The target is a lipoate--protein ligase from the Asgard group of archaea, possibly just one domain of it, and the binder is an antibody Fv. Every structure and outcome here is a model's prediction, and none comes from an assay.

Target sequence: MGSAELKVPDGKLVEATVKISQGKIKEIRITGDFYMHPEEQIEKLEKALIGVPVEKVNEAITKFFKKKQITLVGVRPEDFAKVILMASRK

Starting design: VH: EVQLVQSGAEVKKPGESLKISCKGSGYNFTNYLIGWVRQMPGEGLEWLGIIDPKFGHAKYSPSFQGQVTISVDKSINTAYLHWSSLKASDTAMYFCARFSRGGGSYPGGLNNDAPWGQGTLVTVSS VL: EIQMTQSPSTLSASVGDRVTITCRASQSFYNPVAWYQQKPGKAPKLLIYKTTSLASGVPSRFSASGSGTEFTLTISGLQPDDFATYYCQQYDFYRWAFGQGTKVEIK

Numbering runs sequentially along each chain. Heavy-chain CDR3 lies along the target's strands and an adjoining acidic helix, with R101 bridging to target E46 and G102 and G104 bonding to target backbone. Heavy-chain CDR2 gathers around target R29, while light-chain CDR3 covers target L13, G32 and D33. Each mutant is compared with the baseline, the best design so far, which is initially this one.

Q: Heavy-chain G102 bonds to the backbone of target M36, G103 grazes the target nearby, and light-chain F93 rests on target L13 and G32. What follows from heavy-chain G102L/G103N with light-chain F93L?

A: Computed binding goes down. Heavy-chain L102 packs against target F34, E39 and I42, and N103 bonds to target F34 and Y35. However, backbone bonds from heavy-chain 102 and 104 and light-chain 93 disappear, which may outweigh the additions.

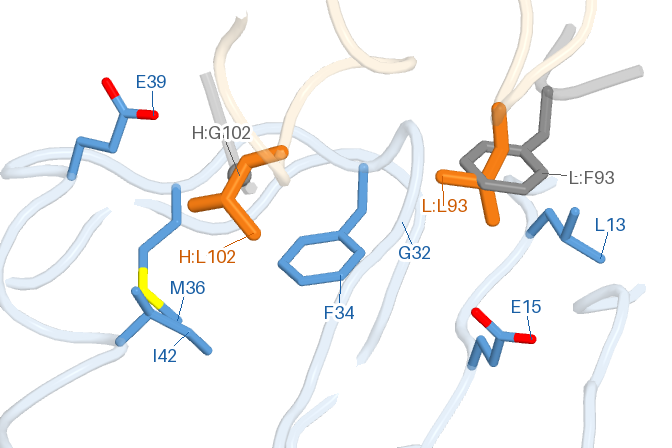
Light-chain F93L and heavy-chain G102L near target L13, F34 and I42, with old side chains gray, new ones orange and target residues blue. In every panel, a dashed line is a polar contact in that particular model; the discussion ignores those that don't recur across predictions.

Q: Heavy-chain N31 hydrogen-bonds to target E43, G104 bonds to target F34, G109 brushes target E39, and light-chain Y94 leans on target L13. How does heavy-chain N31D/G104K/G109V with light-chain Y94L fare?

A: The predicted loss is large, and the model cannot place the antibody reliably. An aspartate facing glutamate, or side chains crowding a glycine-rich loop, could be responsible.

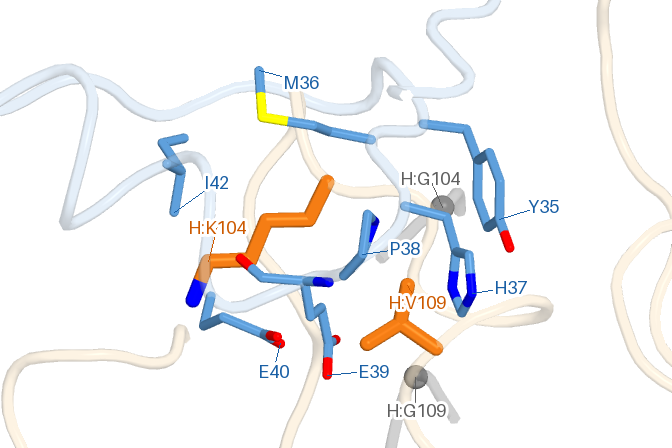
Heavy-chain G104K/G109V laid onto the baseline pose near target Y35, E39 and E40.

Q: Consider heavy-chain Y32E/K54L/R101Y with light-chain D92S. Heavy-chain Y32 has no lasting contact, K54 lies against target R29, R101 bridges to target E46, and light-chain D92 sits near target D33. What happens?

A: The mutant scores far below the baseline, with no dependable docking. Tyrosine cannot replace the arginine's salt bridge, a plausible but unisolated cause.

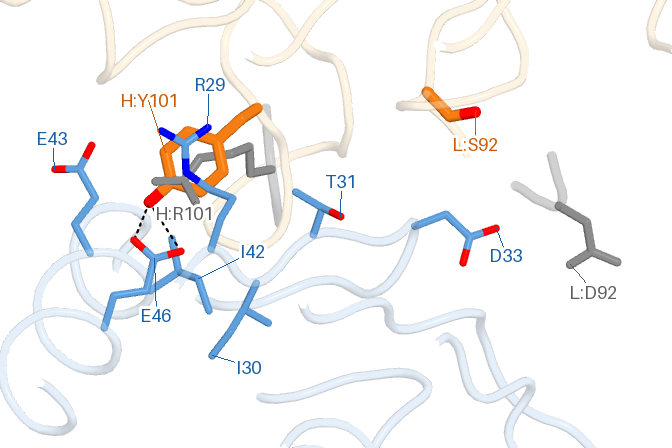
Heavy-chain R101Y and light-chain D92S with target R29, D33 and E46.

Q: Heavy-chain T30 bonds through its backbone to target R29. What about heavy-chain T30I/R101S with light-chain D92S, which also changes the residues facing target E46 and D33?

A: Computed binding falls, and the pose shifts. Heavy-chain I30 keeps the backbone bond and light-chain S92 packs on target D33. Heavy-chain S101 bonds to target R29 but no longer reaches I30, I42 or E46, suggesting that the long arginine anchors the loop.

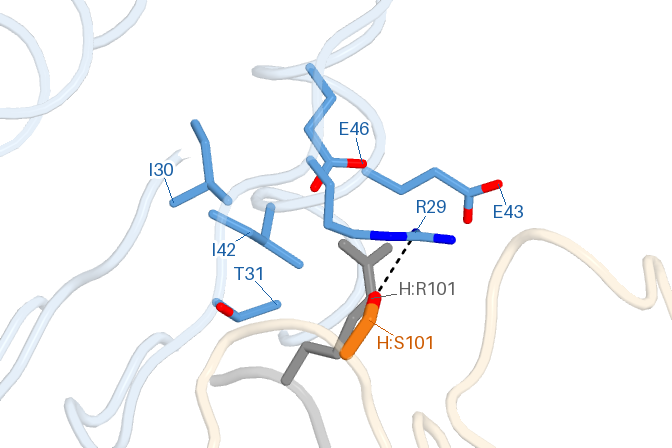
Heavy-chain R101S among target R29, I30, I42 and E46.

Q: Heavy-chain D52 pairs with target R29 and S100 with target E39, while light-chain Y30 grazes target K12 and K50 lies on target Y35. How does heavy-chain D52M/S100I with light-chain Y30F/K50I compare?

A: Predicted binding drops steeply, leaving the pose uncertain. All the replacements are hydrophobic, so the lost salt bridge and hydrogen bond are reasonable suspects.

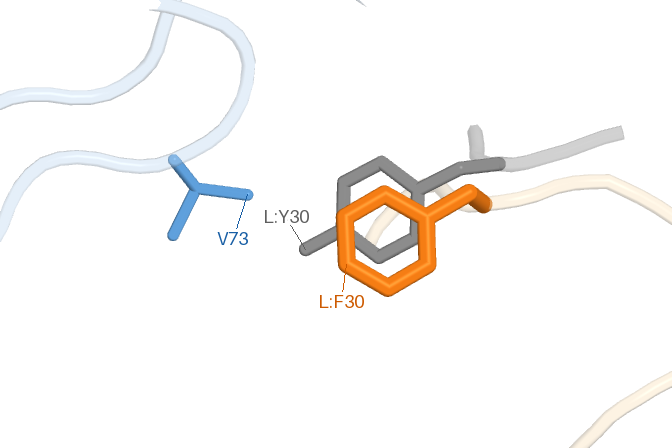
Light-chain Y30F beside target V73.

Q: What does heavy-chain D52Y do alone, replacing the aspartate that bridges to target R29?

A: It brings a large predicted loss and no trustworthy pose. Here the swap is isolated: the position apparently needs its negative charge, lacks room for a ring, or both.

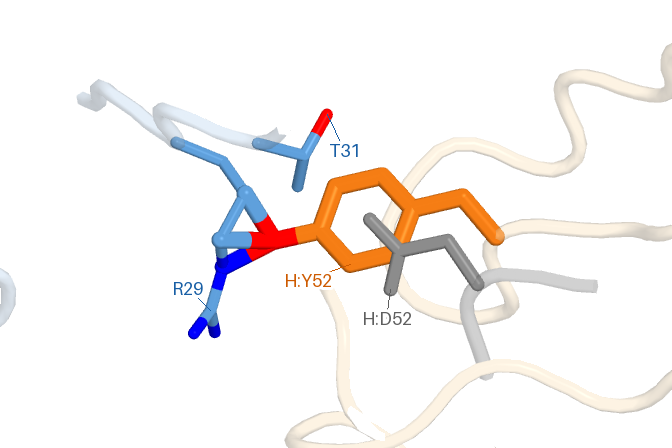
Heavy-chain D52Y near target R29 and T31.

Q: Heavy-chain R101 and G102 hold target E46 and M36, and light-chain P32 and D92 sit near target K12 and D33. What comes of heavy-chain R101L/G102L with light-chain P32L/D92G?

A: Computed binding goes down sharply, and no clear arrangement emerges. Losing heavy-chain R101 again accompanies a loss, though the light-chain swaps could also loosen their loops.

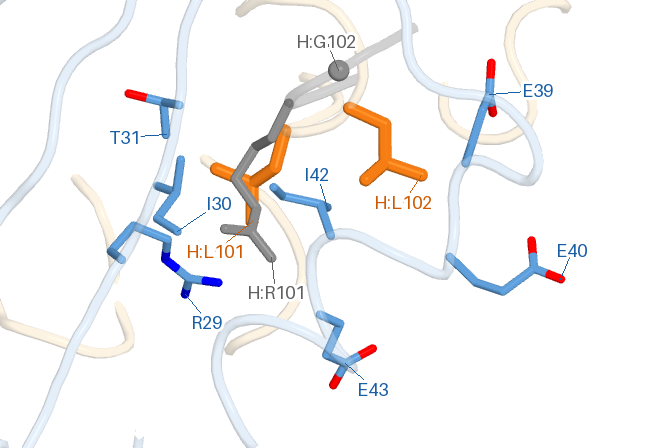
Heavy-chain R101L/G102L near target T31, E39 and I42.

Q: Heavy-chain Y32 and L33 make no steady contact, whereas light-chain F93 covers target L13 and G32. Where does heavy-chain Y32D/L33V with light-chain F93Y land?

A: It scores below the baseline. Light-chain Y93 packs on target T31 and G32, giving up L13 and the backbone bond to D33. The new heavy-chain residues stay clear of the target, but heavy-chain S100 loses its bond to target E39, perhaps through altered support for CDR3.

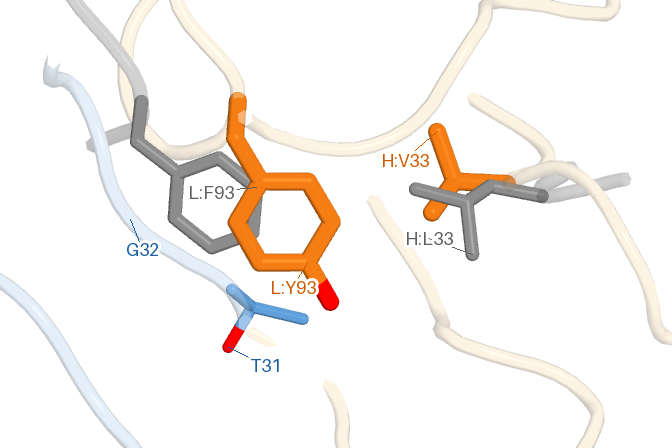
Light-chain F93Y and heavy-chain L33V near target T31 and G32, with the old binder laid onto the new pose.

Q: Take heavy-chain K54F/G103P with light-chain F93H, at positions that respectively meet target R29, skim target F34 and cover target L13. What is the result?

A: A large loss is predicted, and the docking is unresolved. Proline lacks a backbone NH and restricts bending, so it may distort heavy-chain CDR3, but the swaps are not separated.

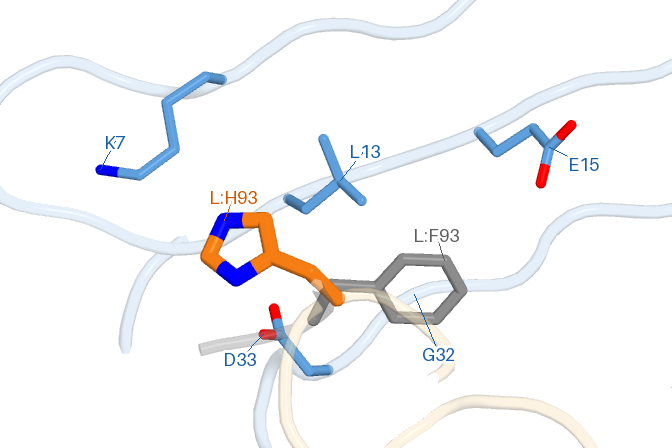
Light-chain F93H near target L13, E15, G32 and D33.

Q: Heavy-chain D52 and S100 engage target R29 and E39, and light-chain K50 and D92 face target Y35 and D33. How does heavy-chain D52H/S100Y with light-chain K50R/D92G score?

A: It falls far below the baseline, without a credible pose. As with tyrosine, a ring replaces the acid at heavy-chain 52, which might suffice to explain it.

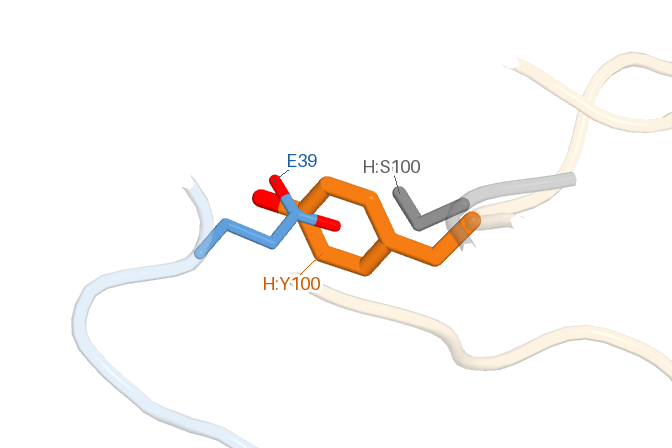
Heavy-chain S100Y laid onto the baseline pose beside target E39.

Q: Heavy-chain K54 touches target R29, K59 bridges to target E5 and E15, and N111 has no regular partner. What does heavy-chain K54D/K59N/N111K do?

A: Computed binding plunges, and the model settles on no convincing complex. An acid beside target R29 looks attractive, but any benefit may be swamped by removing the lysine that serves the target's glutamates.

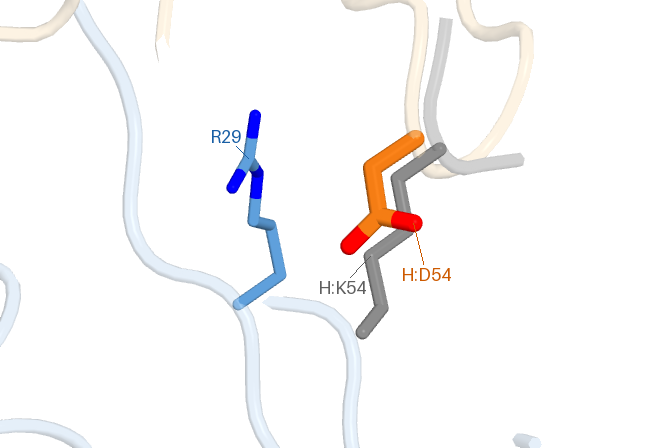
Heavy-chain K54D next to target R29.

Q: Heavy-chain Y32 is free of steady contacts, light-chain N31 bonds to target K12, and light-chain F93 packs on target L13 and G32. What about heavy-chain Y32Q with light-chain N31F/F93V?

A: The outcome is a predicted loss. Heavy-chain Q32 just reaches target R29, light-chain F31 packs on target K12 without bonding, and light-chain V93 meets only target D33. Valine may be too short to cover target L13.

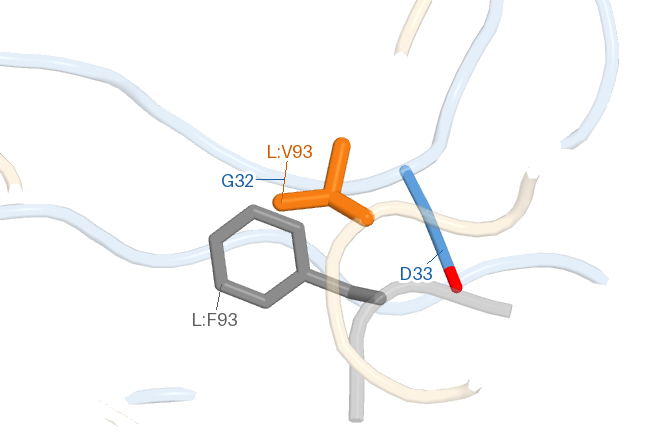
Light-chain F93V near target G32 and D33, with the old binder laid onto the new pose.

Q: Light-chain Y30 only brushes target K12. What does Y30F do by itself?

A: Computed binding stays about level, and the baseline stands. The new ring grazes target V73, light-chain P32 gains packing on target Y35, and light-chain N31 loses its bond to target K12. The hydroxyl seems dispensable, so this swap probably did not drive the earlier loss that included it.

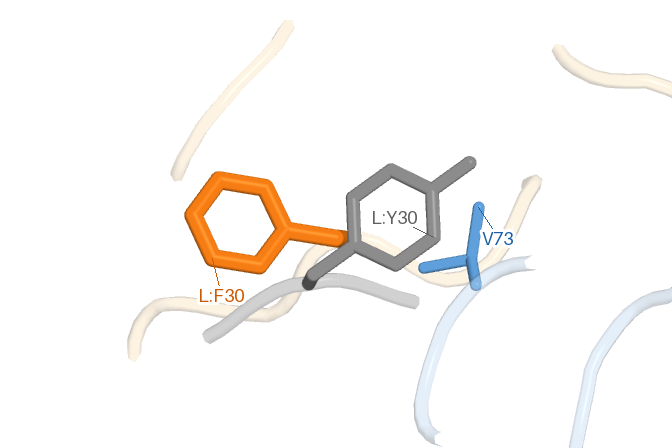
Light-chain Y30F near target V73, with the old binder laid onto the new pose.

Q: Light-chain D92 lies close to the like charge of target D33. What happens with D92N alone?

A: Predicted binding goes down. The asparagine hardly meets target D33, and heavy-chain N31, S100 and G102 lose their bonds to target E43, E39 and M36. Local contacts do not explain these distant changes, but relieving an apparent repulsion need not help.

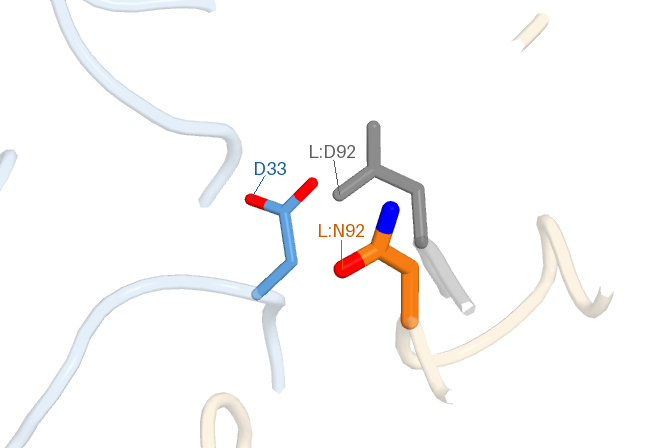
Light-chain D92N beside target D33, with the old binder laid onto the new pose.

Q: Heavy-chain H57 has no stable contact and G102 bonds to target M36, while light-chain Y30 skims target K12 and F93 covers target L13. How does heavy-chain H57K/G102L with light-chain Y30D/F93H fare?

A: Computed binding goes up, and this mutant becomes the baseline. Heavy-chain L102 packs against target T31, F34, E39 and I42, and G103 now bonds to the backbone of target G32 and F34 as G104 lets go. Light-chain H93 keeps target L13 and the backbone bond to D33. Heavy-chain K57 and light-chain D30 make only glancing contact.

Both G102L and F93H also appear in losing mutants, so context matters. The leucine may pay off when heavy-chain G103 and R101 remain, though no swap earns the credit alone.

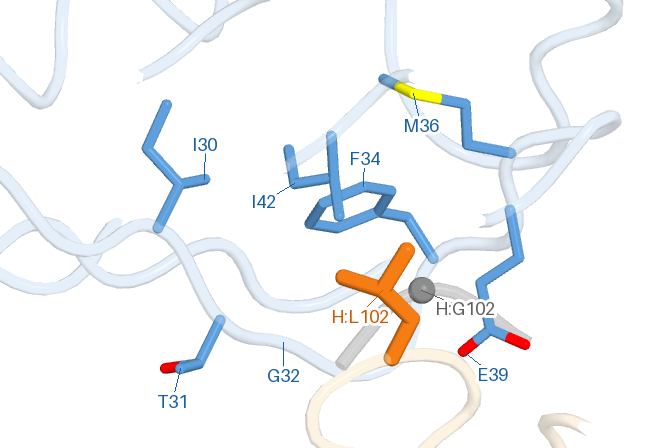
Heavy-chain G102L among target T31, F34, E39 and I42.

Q: In this baseline, light-chain Y94 packs on target L13, T31 and G32 and hydrogen-bonds to T31 and G32. What does Y94K do?

A: It gives a predicted gain and is carried forward. The lysine trades those contacts for a salt bridge with target E15. Charge pairing on this acidic strand seems worth more than the ring's broader contact.

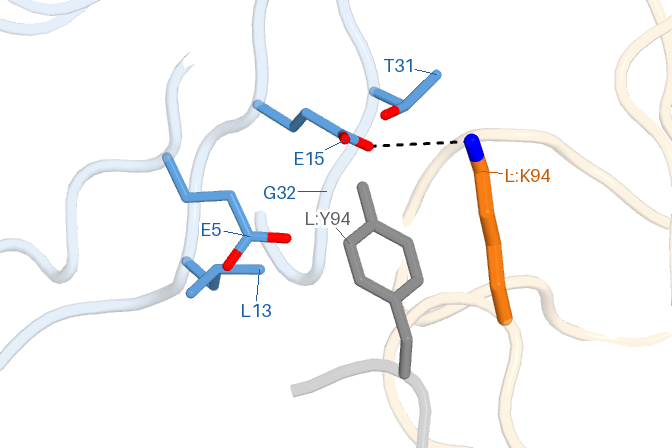
Light-chain Y94K near target E5, L13, E15 and T31.

Q: Heavy-chain L33 has no steady partner, D52 bridges to target R29, and K54 packs on that arginine. What follows from heavy-chain L33F/D52E/K54F?

A: The mutant scores above the baseline and replaces it. Heavy-chain F33 packs on target T31 and F54 on target E27 and R29, while K57 gains a bond to target T17. Heavy-chain E52 keeps the charge but scarcely contacts target R29, so the salt bridge itself is dispensable here. Aromatic packing may compensate, although the earlier loss involving K54F shows that this ring is no guarantee.

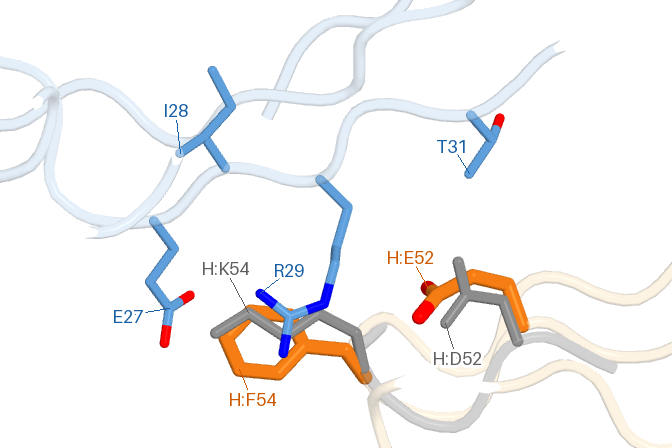
Heavy-chain K54F/D52E near target E27, R29 and T31.

This last baseline is the best design overall, with a confidently modelled interface and predicted binding far above the start. It carries heavy-chain L33F/D52E/K54F/H57K/G102L and light-chain Y30D/F93H/Y94K.

Final design: VH: EVQLVQSGAEVKKPGESLKISCKGSGYNFTNYFIGWVRQMPGEGLEWLGIIEPFFGKAKYSPSFQGQVTISVDKSINTAYLHWSSLKASDTAMYFCARFSRLGGSYPGGLNNDAPWGQGTLVTVSS VL: EIQMTQSPSTLSASVGDRVTITCRASQSFDNPVAWYQQKPGKAPKLLIYKTTSLASGVPSRFSASGSGTEFTLTISGLQPDDFATYYCQQYDHKRWAFGQGTKVEIK

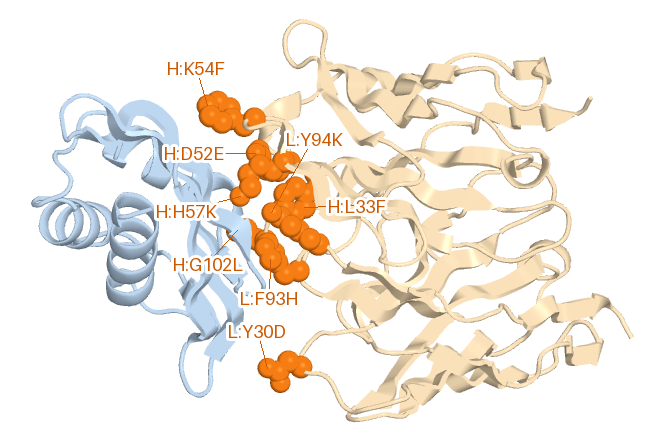
The final complex, with the target pale blue, the binder pale orange and changed side chains as orange spheres.

The predictions favor a heavy-chain CDR3 with R101 reaching target E46, S100 bonding to target E39, and L102 filling the space by target F34 and I42. Glycines at heavy-chain 103 and 104 suit close backbone pairing with target G32 and F34. Around target E27, R29 and T31, the favored arrangement has aromatics at heavy-chain 33, 54 and 55 and an acid at 52. Target E15 attracts positive partners, supplied by light-chain K94 and heavy-chain K57, with light-chain H93 bonding to it and covering target L13.

The predictions argue against tyrosine at heavy-chain 52 and asparagine at light-chain 92, each tested alone. Mutants that replace heavy-chain Y32, S100, R101 or G103 also all lose computed binding, though always alongside other swaps, so those cautions are less certain.